# Changing a minibinder against a HIT domain protein

The surface covered by the starting binder is a partly hydrophobic helix near the target's N terminus, the loop after it, and nearby residues from later in the chain. The target is a HIT domain-containing protein from candidate phyla bacteria, and the binder has 65 residues in two helices.

Target: MTKEDKKHVNLDHARQAHQIAVMKKIVADNKCPFCVENLMQYHTNPILKESEHWILTENLAPYDGVKKHYLLISKKHCTGFWELSPEAQVNLFEMFNHVRIDDAMAGGTIVMRWGDTGYNGATVTHLHAQLIFGASREEGGEKILTALGYKSKKL

Starting binder: NYEEIKRQIREVKRRLMAVIDKMEAILANEGDSEAGQRELQALFQEAYQLLRELFMLWHMKAQLQ

Predicted starting complex, target first:
Amino acid sequence: MTKEDKKHVNLDHARQAHQIAVMKKIVADNKCPFCVENLMQYHTNPILKESEHWILTENLAPYDGVKKHYLLISKKHCTGFWELSPEAQVNLFEMFNHVRIDDAMAGGTIVMRWGDTGYNGATVTHLHAQLIFGASREEGGEKILTALGYKSKKL
Amino acid sequence: NYEEIKRQIREVKRRLMAVIDKMEAILANEGDSEAGQRELQALFQEAYQLLRELFMLWHMKAQLQ
Repeated sequence: MTKEDKKHVNLDHARQAHQIAVMKKIVADNKCPFCVENLMQYHTNPILKESEHWILTENLAPYDGVKKHYLLISKKHCTGFWELSPEAQVNLFEMFNHVRIDDAMAGGTIVMRWGDTGYNGATVTHLHAQLIFGASREEGGEKILTALGYKSKKL
Repeated sequence: NYEEIKRQIREVKRRLMAVIDKMEAILANEGDSEAGQRELQALFQEAYQLLRELFMLWHMKAQLQ
């Protein structure tokens, strides 16, 4: 096993152990980790901005190679975007635009997993959006990958 | 009803903790092996599914208050 291989394996084990510890804490506390009253207990990154409807923070486990990976967490405990008021829906995009301007983002990806998590694979059902900002193609060339859901067996 | 949802929450928590205990044991004893990692990945999938169910039950419980 090379030194690089050993380093890679040690990082994987640390990540796995951390994920297990977080699961244990969530079960023990019996609380939604994304509700406002609980968020700071589980989420160690600071709140960067807050509106009447949304909390902006950074993801604790950003995708490999991103420049920024933001979370916008709904203050309303809900699972689907249709449960948001029109005002909350508009405010979400206002928050995206504020971040775009503040970080001078030339482009990025917005992701929201909603509804039954058996379709989208989200861990936390409390509605949140992600804003992901990577490098330009010229800078790096490799694509950021994420799972979006599950394939149909026979389409 | 509220009492049945509370019962389901307790059962899902029990099952999830059993899976978590297995994951800890494998990581500690077999984490470096290919077979151990395959089993661990399967257990992570199971744990995440149970956690998703737990979150949905917590949501349903909150709706009934």

All structures here are computed, and each change's effect is inferred from the predicted interface rather than measured. Every mutant is made from the baseline, the best design so far, and replaces it only by scoring above it.

## I20E and L27I

Problem: What follows from I20E and L27I, both in the binder's first helix?

Solution: Predicted binding is reduced. In the baseline, binder Ile20 rests on target Met23 and Lys24, and binder Leu27 on target His13, Gln16 and Ala17. The mutant has no reliable pose. A charge on a greasy surface could be responsible, as could isoleucine's branching near the backbone.

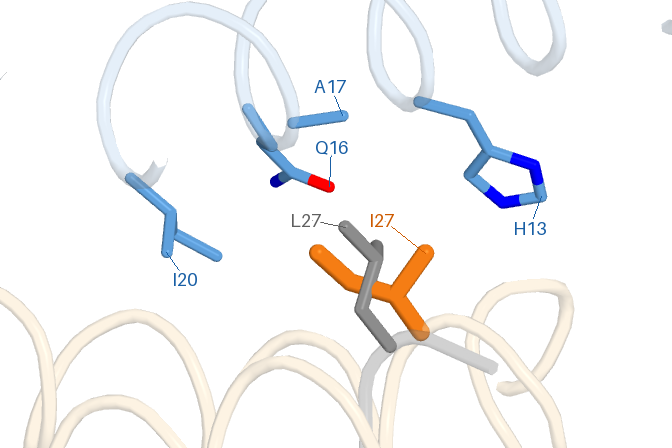
L27I beside target His13, Gln16, Ala17 and Ile20, with the old side chain gray, the new one orange and the target blue. Dashes in these pictures mark polar contacts in a single prediction; the text counts only contacts that most of the models share.

## R52N

Problem: How does R52N, in the second helix, fare?

Solution: Predicted binding is unchanged. The arginine lies against target Ala122, while the shorter asparagine hydrogen-bonds to target Thr117 and Thr125. New hydrogen bonds need not help, perhaps because they replace bonds to water.

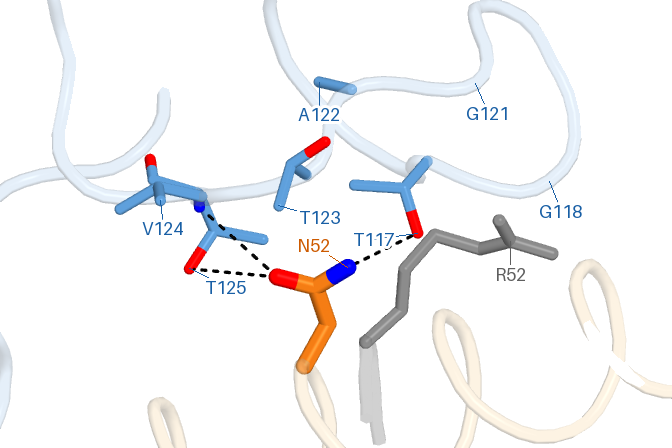
R52N near target Thr117, Ala122 and Thr125.

## K61E

Problem: What does the charge reversal K61E do near the binder's C terminus?

Solution: The mutant scores level with the baseline. Neither lysine nor glutamate keeps a steady contact with the target in this pose.

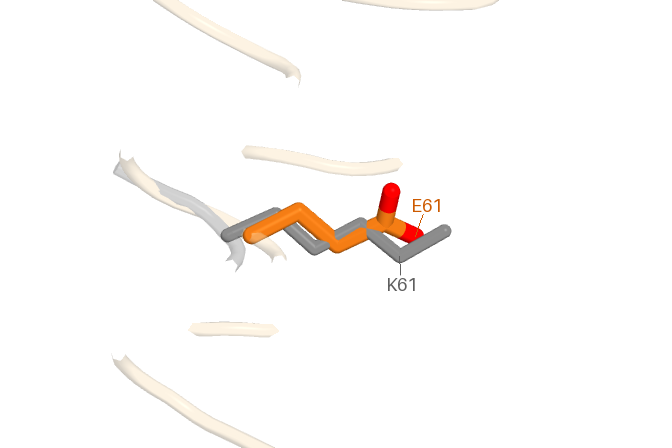
K61E, with no target residue close enough to draw.

## L27Y and L40F

Problem: L27Y and L40F put an aromatic ring on each helix. What results?

Solution: The calculation disfavors the pair. Binder Leu27 fits against the target helix, and binder Leu40 only grazes target Gln16. The rings may crowd this region, but the mutant's placement is too uncertain to tell.

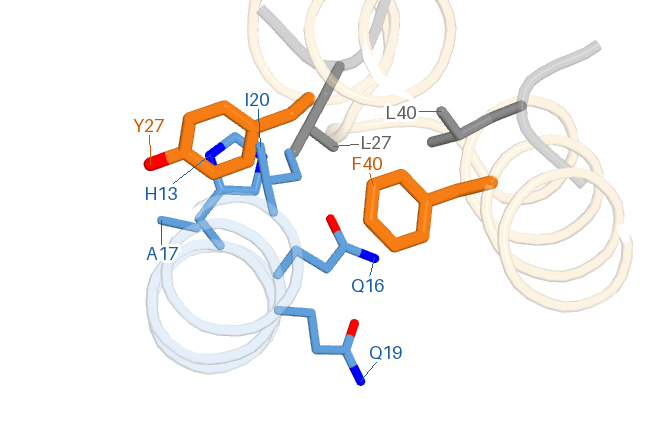
L27Y and L40F near target His13, Gln16, Ala17, Gln19 and Ile20.

## L27I and G31D

Problem: What happens when L27I accompanies G31D, in the binder's loop?

Solution: A weaker binder is expected, and no dependable pose emerges. The backbone of binder Gly31 hydrogen-bonds to target His13, and aspartate may not suit the loop's shape. Every mutant lacking binder Leu27 has scored lower, though each carries a second change.

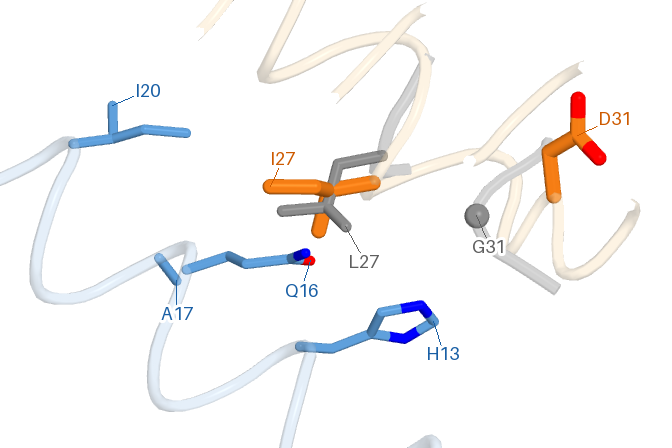
L27I and G31D near target His13, Gln16, Ala17 and Ile20.

## L40K and M56I

Problem: How do L40K and M56I, both in the second helix, compare with the baseline?

Solution: The mutant scores below it and cannot be placed with confidence. Binder Leu40 and Met56 only brush target Gln16 and Thr125, respectively, so the contacts do not explain the loss.

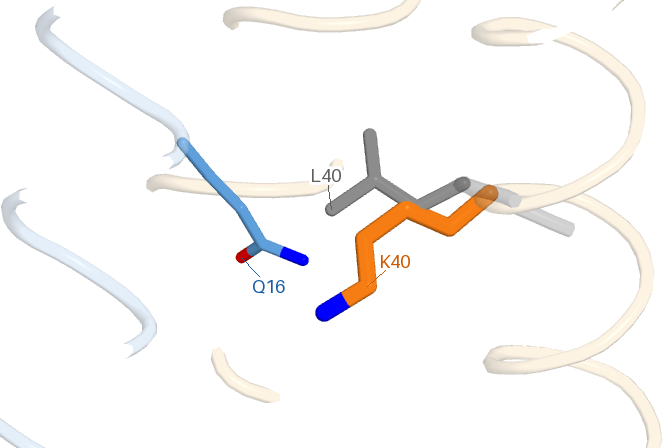
L40K near target Gln16, with the mutant laid onto the earlier pose.

## K13I and W58M

Problem: What is the effect of K13I in the first helix with W58M in the second?

Solution: The pair is predicted to impair binding, leaving the pose uncertain. Binder Lys13 leans on target Val27. Binder Trp58 covers target Ile26, Asn30 and Lys31 and hydrogen-bonds to Asn30. Methionine lacks the broad ring and its hydrogen-bond donor, a plausible but unisolated cause.

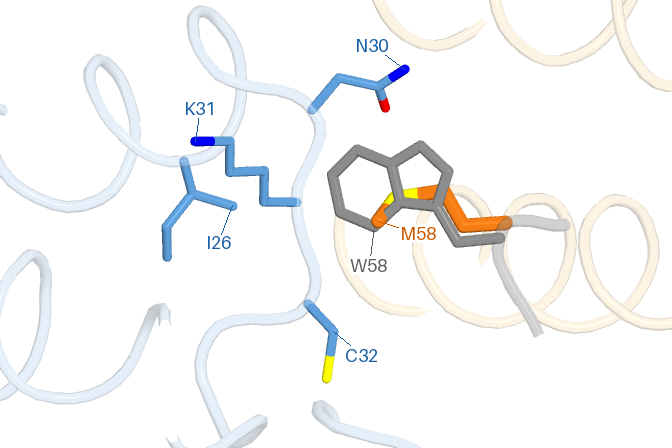
W58M beside target Ile26, Asn30, Lys31 and Cys32.

## Q63T

Problem: Does Q63T, near the end of the second helix, matter?

Solution: Predicted binding stays the same. Neither side chain touches the target consistently in this pose.

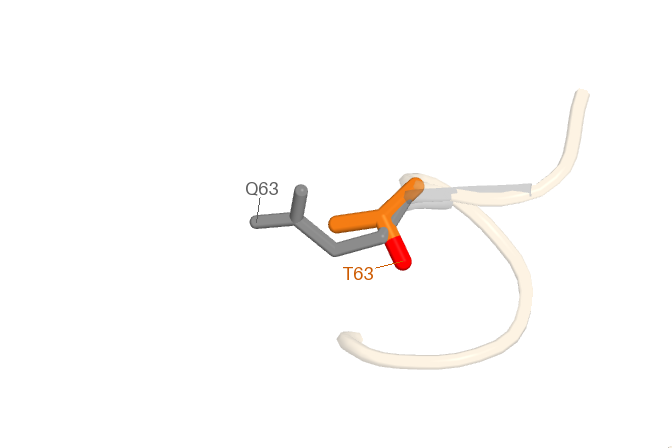
Q63T, with no target residue within drawing range.

## L54F

Problem: How does the larger side chain of L54F fare in the second helix?

Solution: The calculation has no preference. The leucine scarcely reaches target Val27, whereas phenylalanine presses on target Asn30. Meanwhile binder Trp58 loses its hydrogen bond to that asparagine and its contact with target Ile26, so gains and losses may cancel.

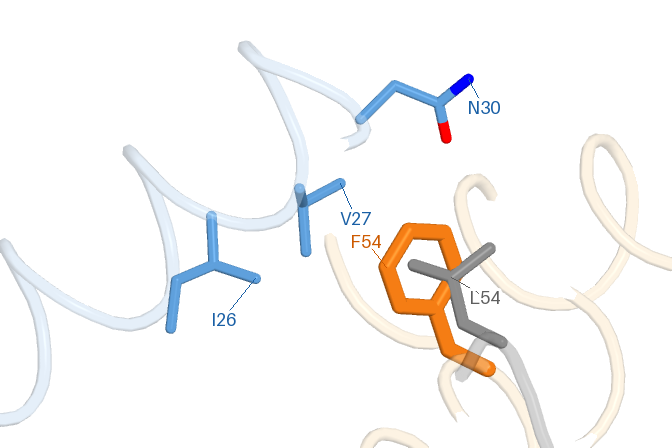
L54F near target Ile26, Val27 and Asn30.

## F44I and F55N

Problem: F44I and F55N remove two rings from the second helix. What follows?

Solution: Predicted binding falls, and no convincing pose is found. Binder Phe44 lies on target Gln16, Gln19, Ile20 and Met23. Binder Phe55 spans target Ile26, Pro33 and Thr123 through Thr125. Losing both may remove too much packing at once.

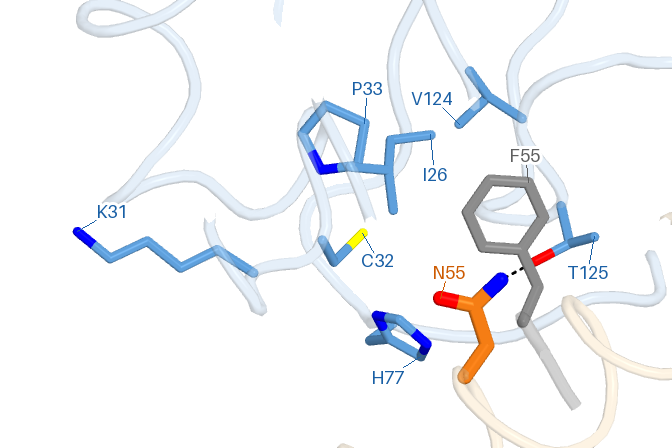
F55N among target Ile26, Pro33, Val124 and Thr125.

## I9T

Problem: What does the more polar I9T do in the first helix?

Solution: The mutant scores about the same. Both side chains merely skim target Asn30, so little is exchanged.

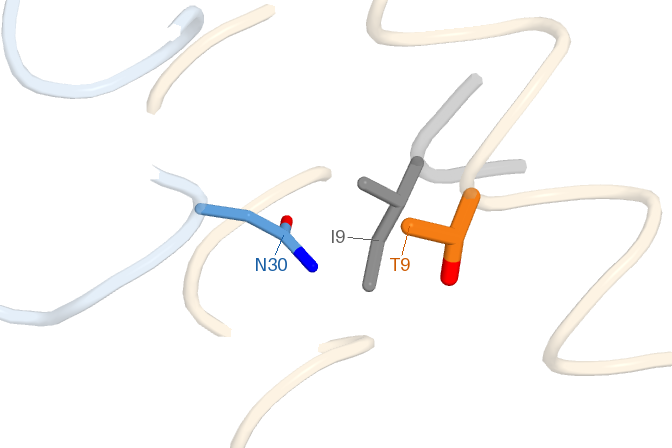
I9T near target Asn30.

## F55Q

Problem: How does F55Q fare as a single change?

Solution: Predicted binding is unchanged. Glutamine gives up much of the ring's packing but hydrogen-bonds to target Thr125 and the backbone of target Thr123, while binder Leu51 picks up target Ile26. These contacts may compensate, so the ring is dispensable here.

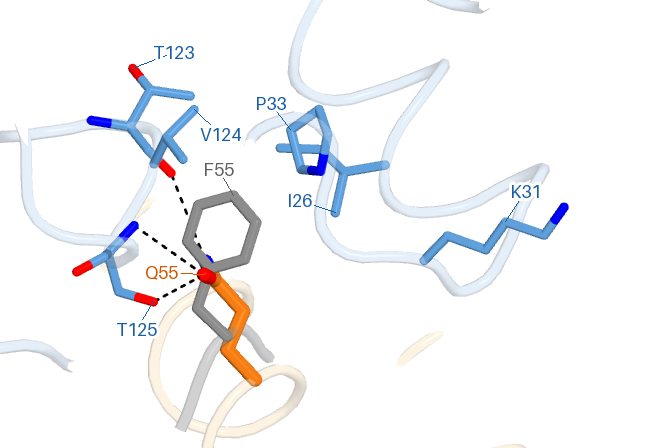
F55Q near target Ile26, Pro33, Thr123 and Thr125.

## Y2R, H59M and K61E

Problem: What results from Y2R, at the binder's N terminus, together with H59M and K61E?

Solution: Predicted binding improves greatly, and this mutant becomes the baseline. The pose shifts. Binder His59 lay against target His77 and Thr79, but methionine settles among target Pro33, Phe34, Leu39 and Asn45, a largely hydrophobic site suited to its flexible, nonpolar chain. Binder Glu61 now makes a backbone hydrogen bond to target Thr123, and binder Leu51 reaches target Met23 and Ile26. Binder Arg2 grazes target Gly121 and Thr123, where tyrosine had no steady partner.

K61E alone was neutral, so the gain presumably needs at least one of the other changes. Met59 is an attractive explanation, but no mutant isolates it.

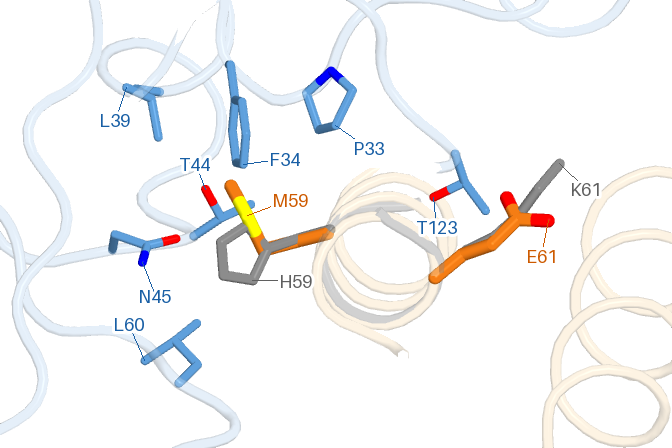
H59M and K61E near target Pro33, Phe34, Leu39 and Thr123, with the old binder laid onto the new pose.

## Q37S, W58Y and E61S

Problem: How do Q37S, W58Y and E61S, all in the second helix, fare?

Solution: The mutant scores far below the baseline. Binder Ser37 loses glutamine's hydrogen bond to target Gln16. Binder Tyr58 keeps target Pro33 and hydrogen-bonds to target Asp29, but gives up tryptophan's packing on Ile26, Asn30 and Lys31. Binder Ser61 still touches target Thr123, without the backbone hydrogen bond. All three side chains shrink, and any could contribute.

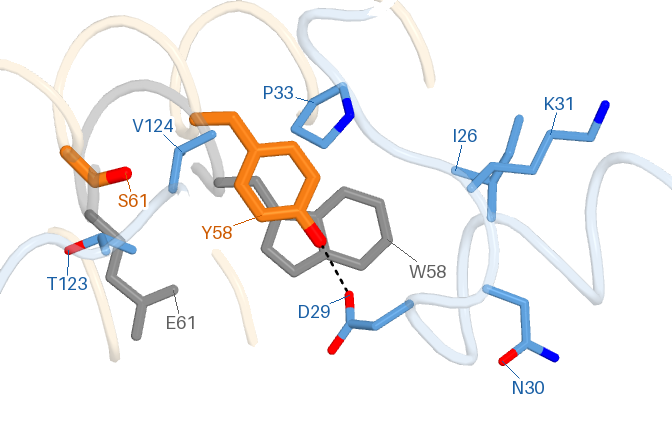
W58Y and E61S near target Ile26, Asp29, Pro33 and Thr123.

## F44R and M59L

Problem: What do F44R and M59L do in the second helix?

Solution: They are predicted to impair binding. Binder Arg44 only brushes target Gln16 and Gln19, losing the ring's packing and bringing a positive charge toward target Arg15. Binder Leu59 keeps methionine's contacts with target Pro33, Phe34 and Leu39. The arginine therefore seems the likelier cause, though neither is tested alone.

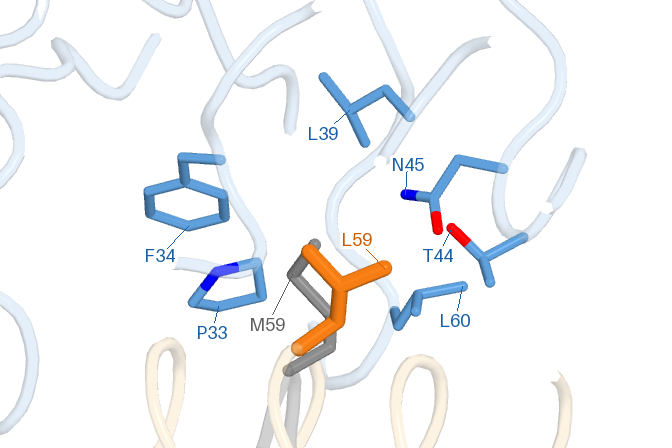
M59L among target Pro33, Phe34, Leu39, Thr44 and Leu60.

## Q63L

Problem: What is the effect of the nonpolar Q63L?

Solution: The calculation favors it, and it becomes the baseline. Since the pose shifted, binder Gln63 has rested on target Asn59 and Leu71, hydrogen-bonding to the backbone of target Leu60. Leucine gives up that bond, keeps the packing and adds target Phe34. Burying a hydrophobic side chain seems worth more here. The neutral Q63T was tried while this position was still out of contact.

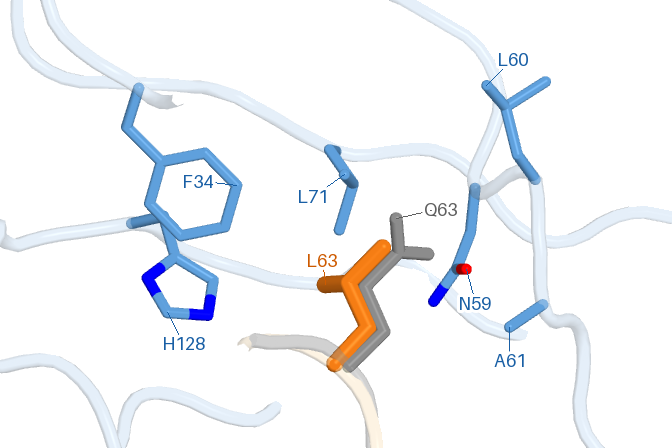
Q63L beside target Phe34, Asn59, Leu60 and Leu71.

## Q41A and F44E

Problem: How do Q41A and F44E, one helical turn apart, fare?

Solution: A stronger binder is expected, and both changes are kept. Binder position 41 has no steady target contact before or after. Binder Glu44 trades most of the ring's packing for a salt bridge with target Arg15, still touching target Gln19. Binder Tyr48 moves from target Met23 to Tyr42 and hydrogen-bonds to the backbone of target Gln41. Charge pairing would fit the earlier loss with arginine, although alanine's helix preference may also help.

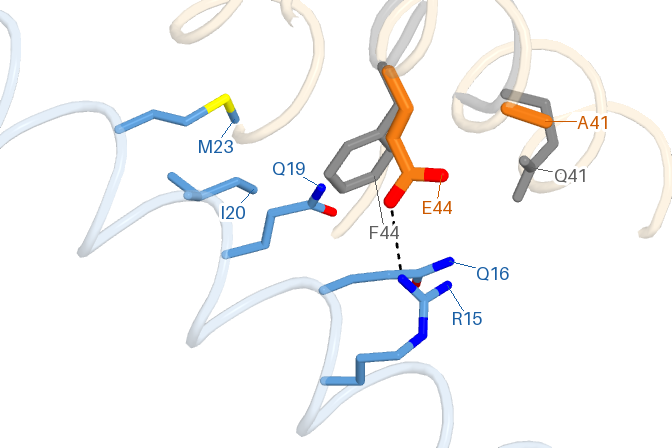
F44E and Q41A near target Arg15, Gln16, Gln19, Ile20 and Met23.

## What the target wants

The best design overall carries Y2R, Q41A, F44E, H59M, K61E and Q63L. It scores far above the start, with a confidently predicted interface.

Final binder: NREEIKRQIREVKRRLMAVIDKMEAILANEGDSEAGQRELAALEQEAYQLLRELFMLWMMEALLQ

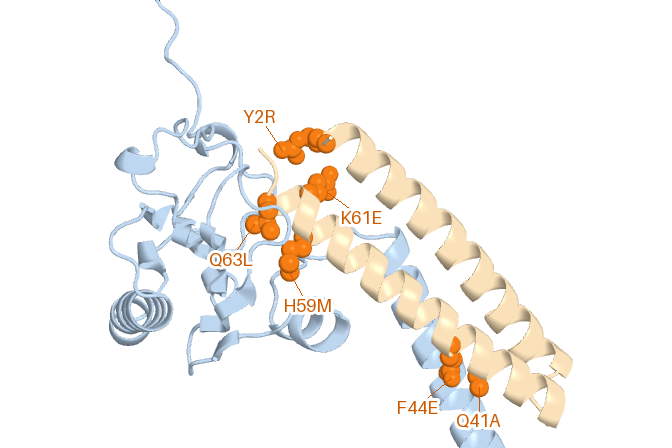
The final complex, with the target pale blue, the binder pale orange and the changed side chains as orange spheres.

The predictions favor nonpolar cover for the target helix, supplied by binder Leu16, Met17, Ile20, Met23, Leu27 and Leu51. Polar contacts flank it: binder Glu24 with target Lys24, binder Gln37 with target Gln16, and an acidic side chain at binder position 44 facing target Arg15.

Binder Phe55 and Trp58 cover target Ile26 and the following loop, although glutamine served as well at 55 in the starting pose. The predictions also favor hydrophobic side chains at binder positions 59 and 63, around target Pro33, Phe34 and Leu71, with Leu63 the only gain traced to a single change.

The calculation disfavors mutants that replace binder Ile20, Leu27 or Gly31, shrink Trp58, or put arginine at position 44. Each was tested alongside other changes, so these remain cautions.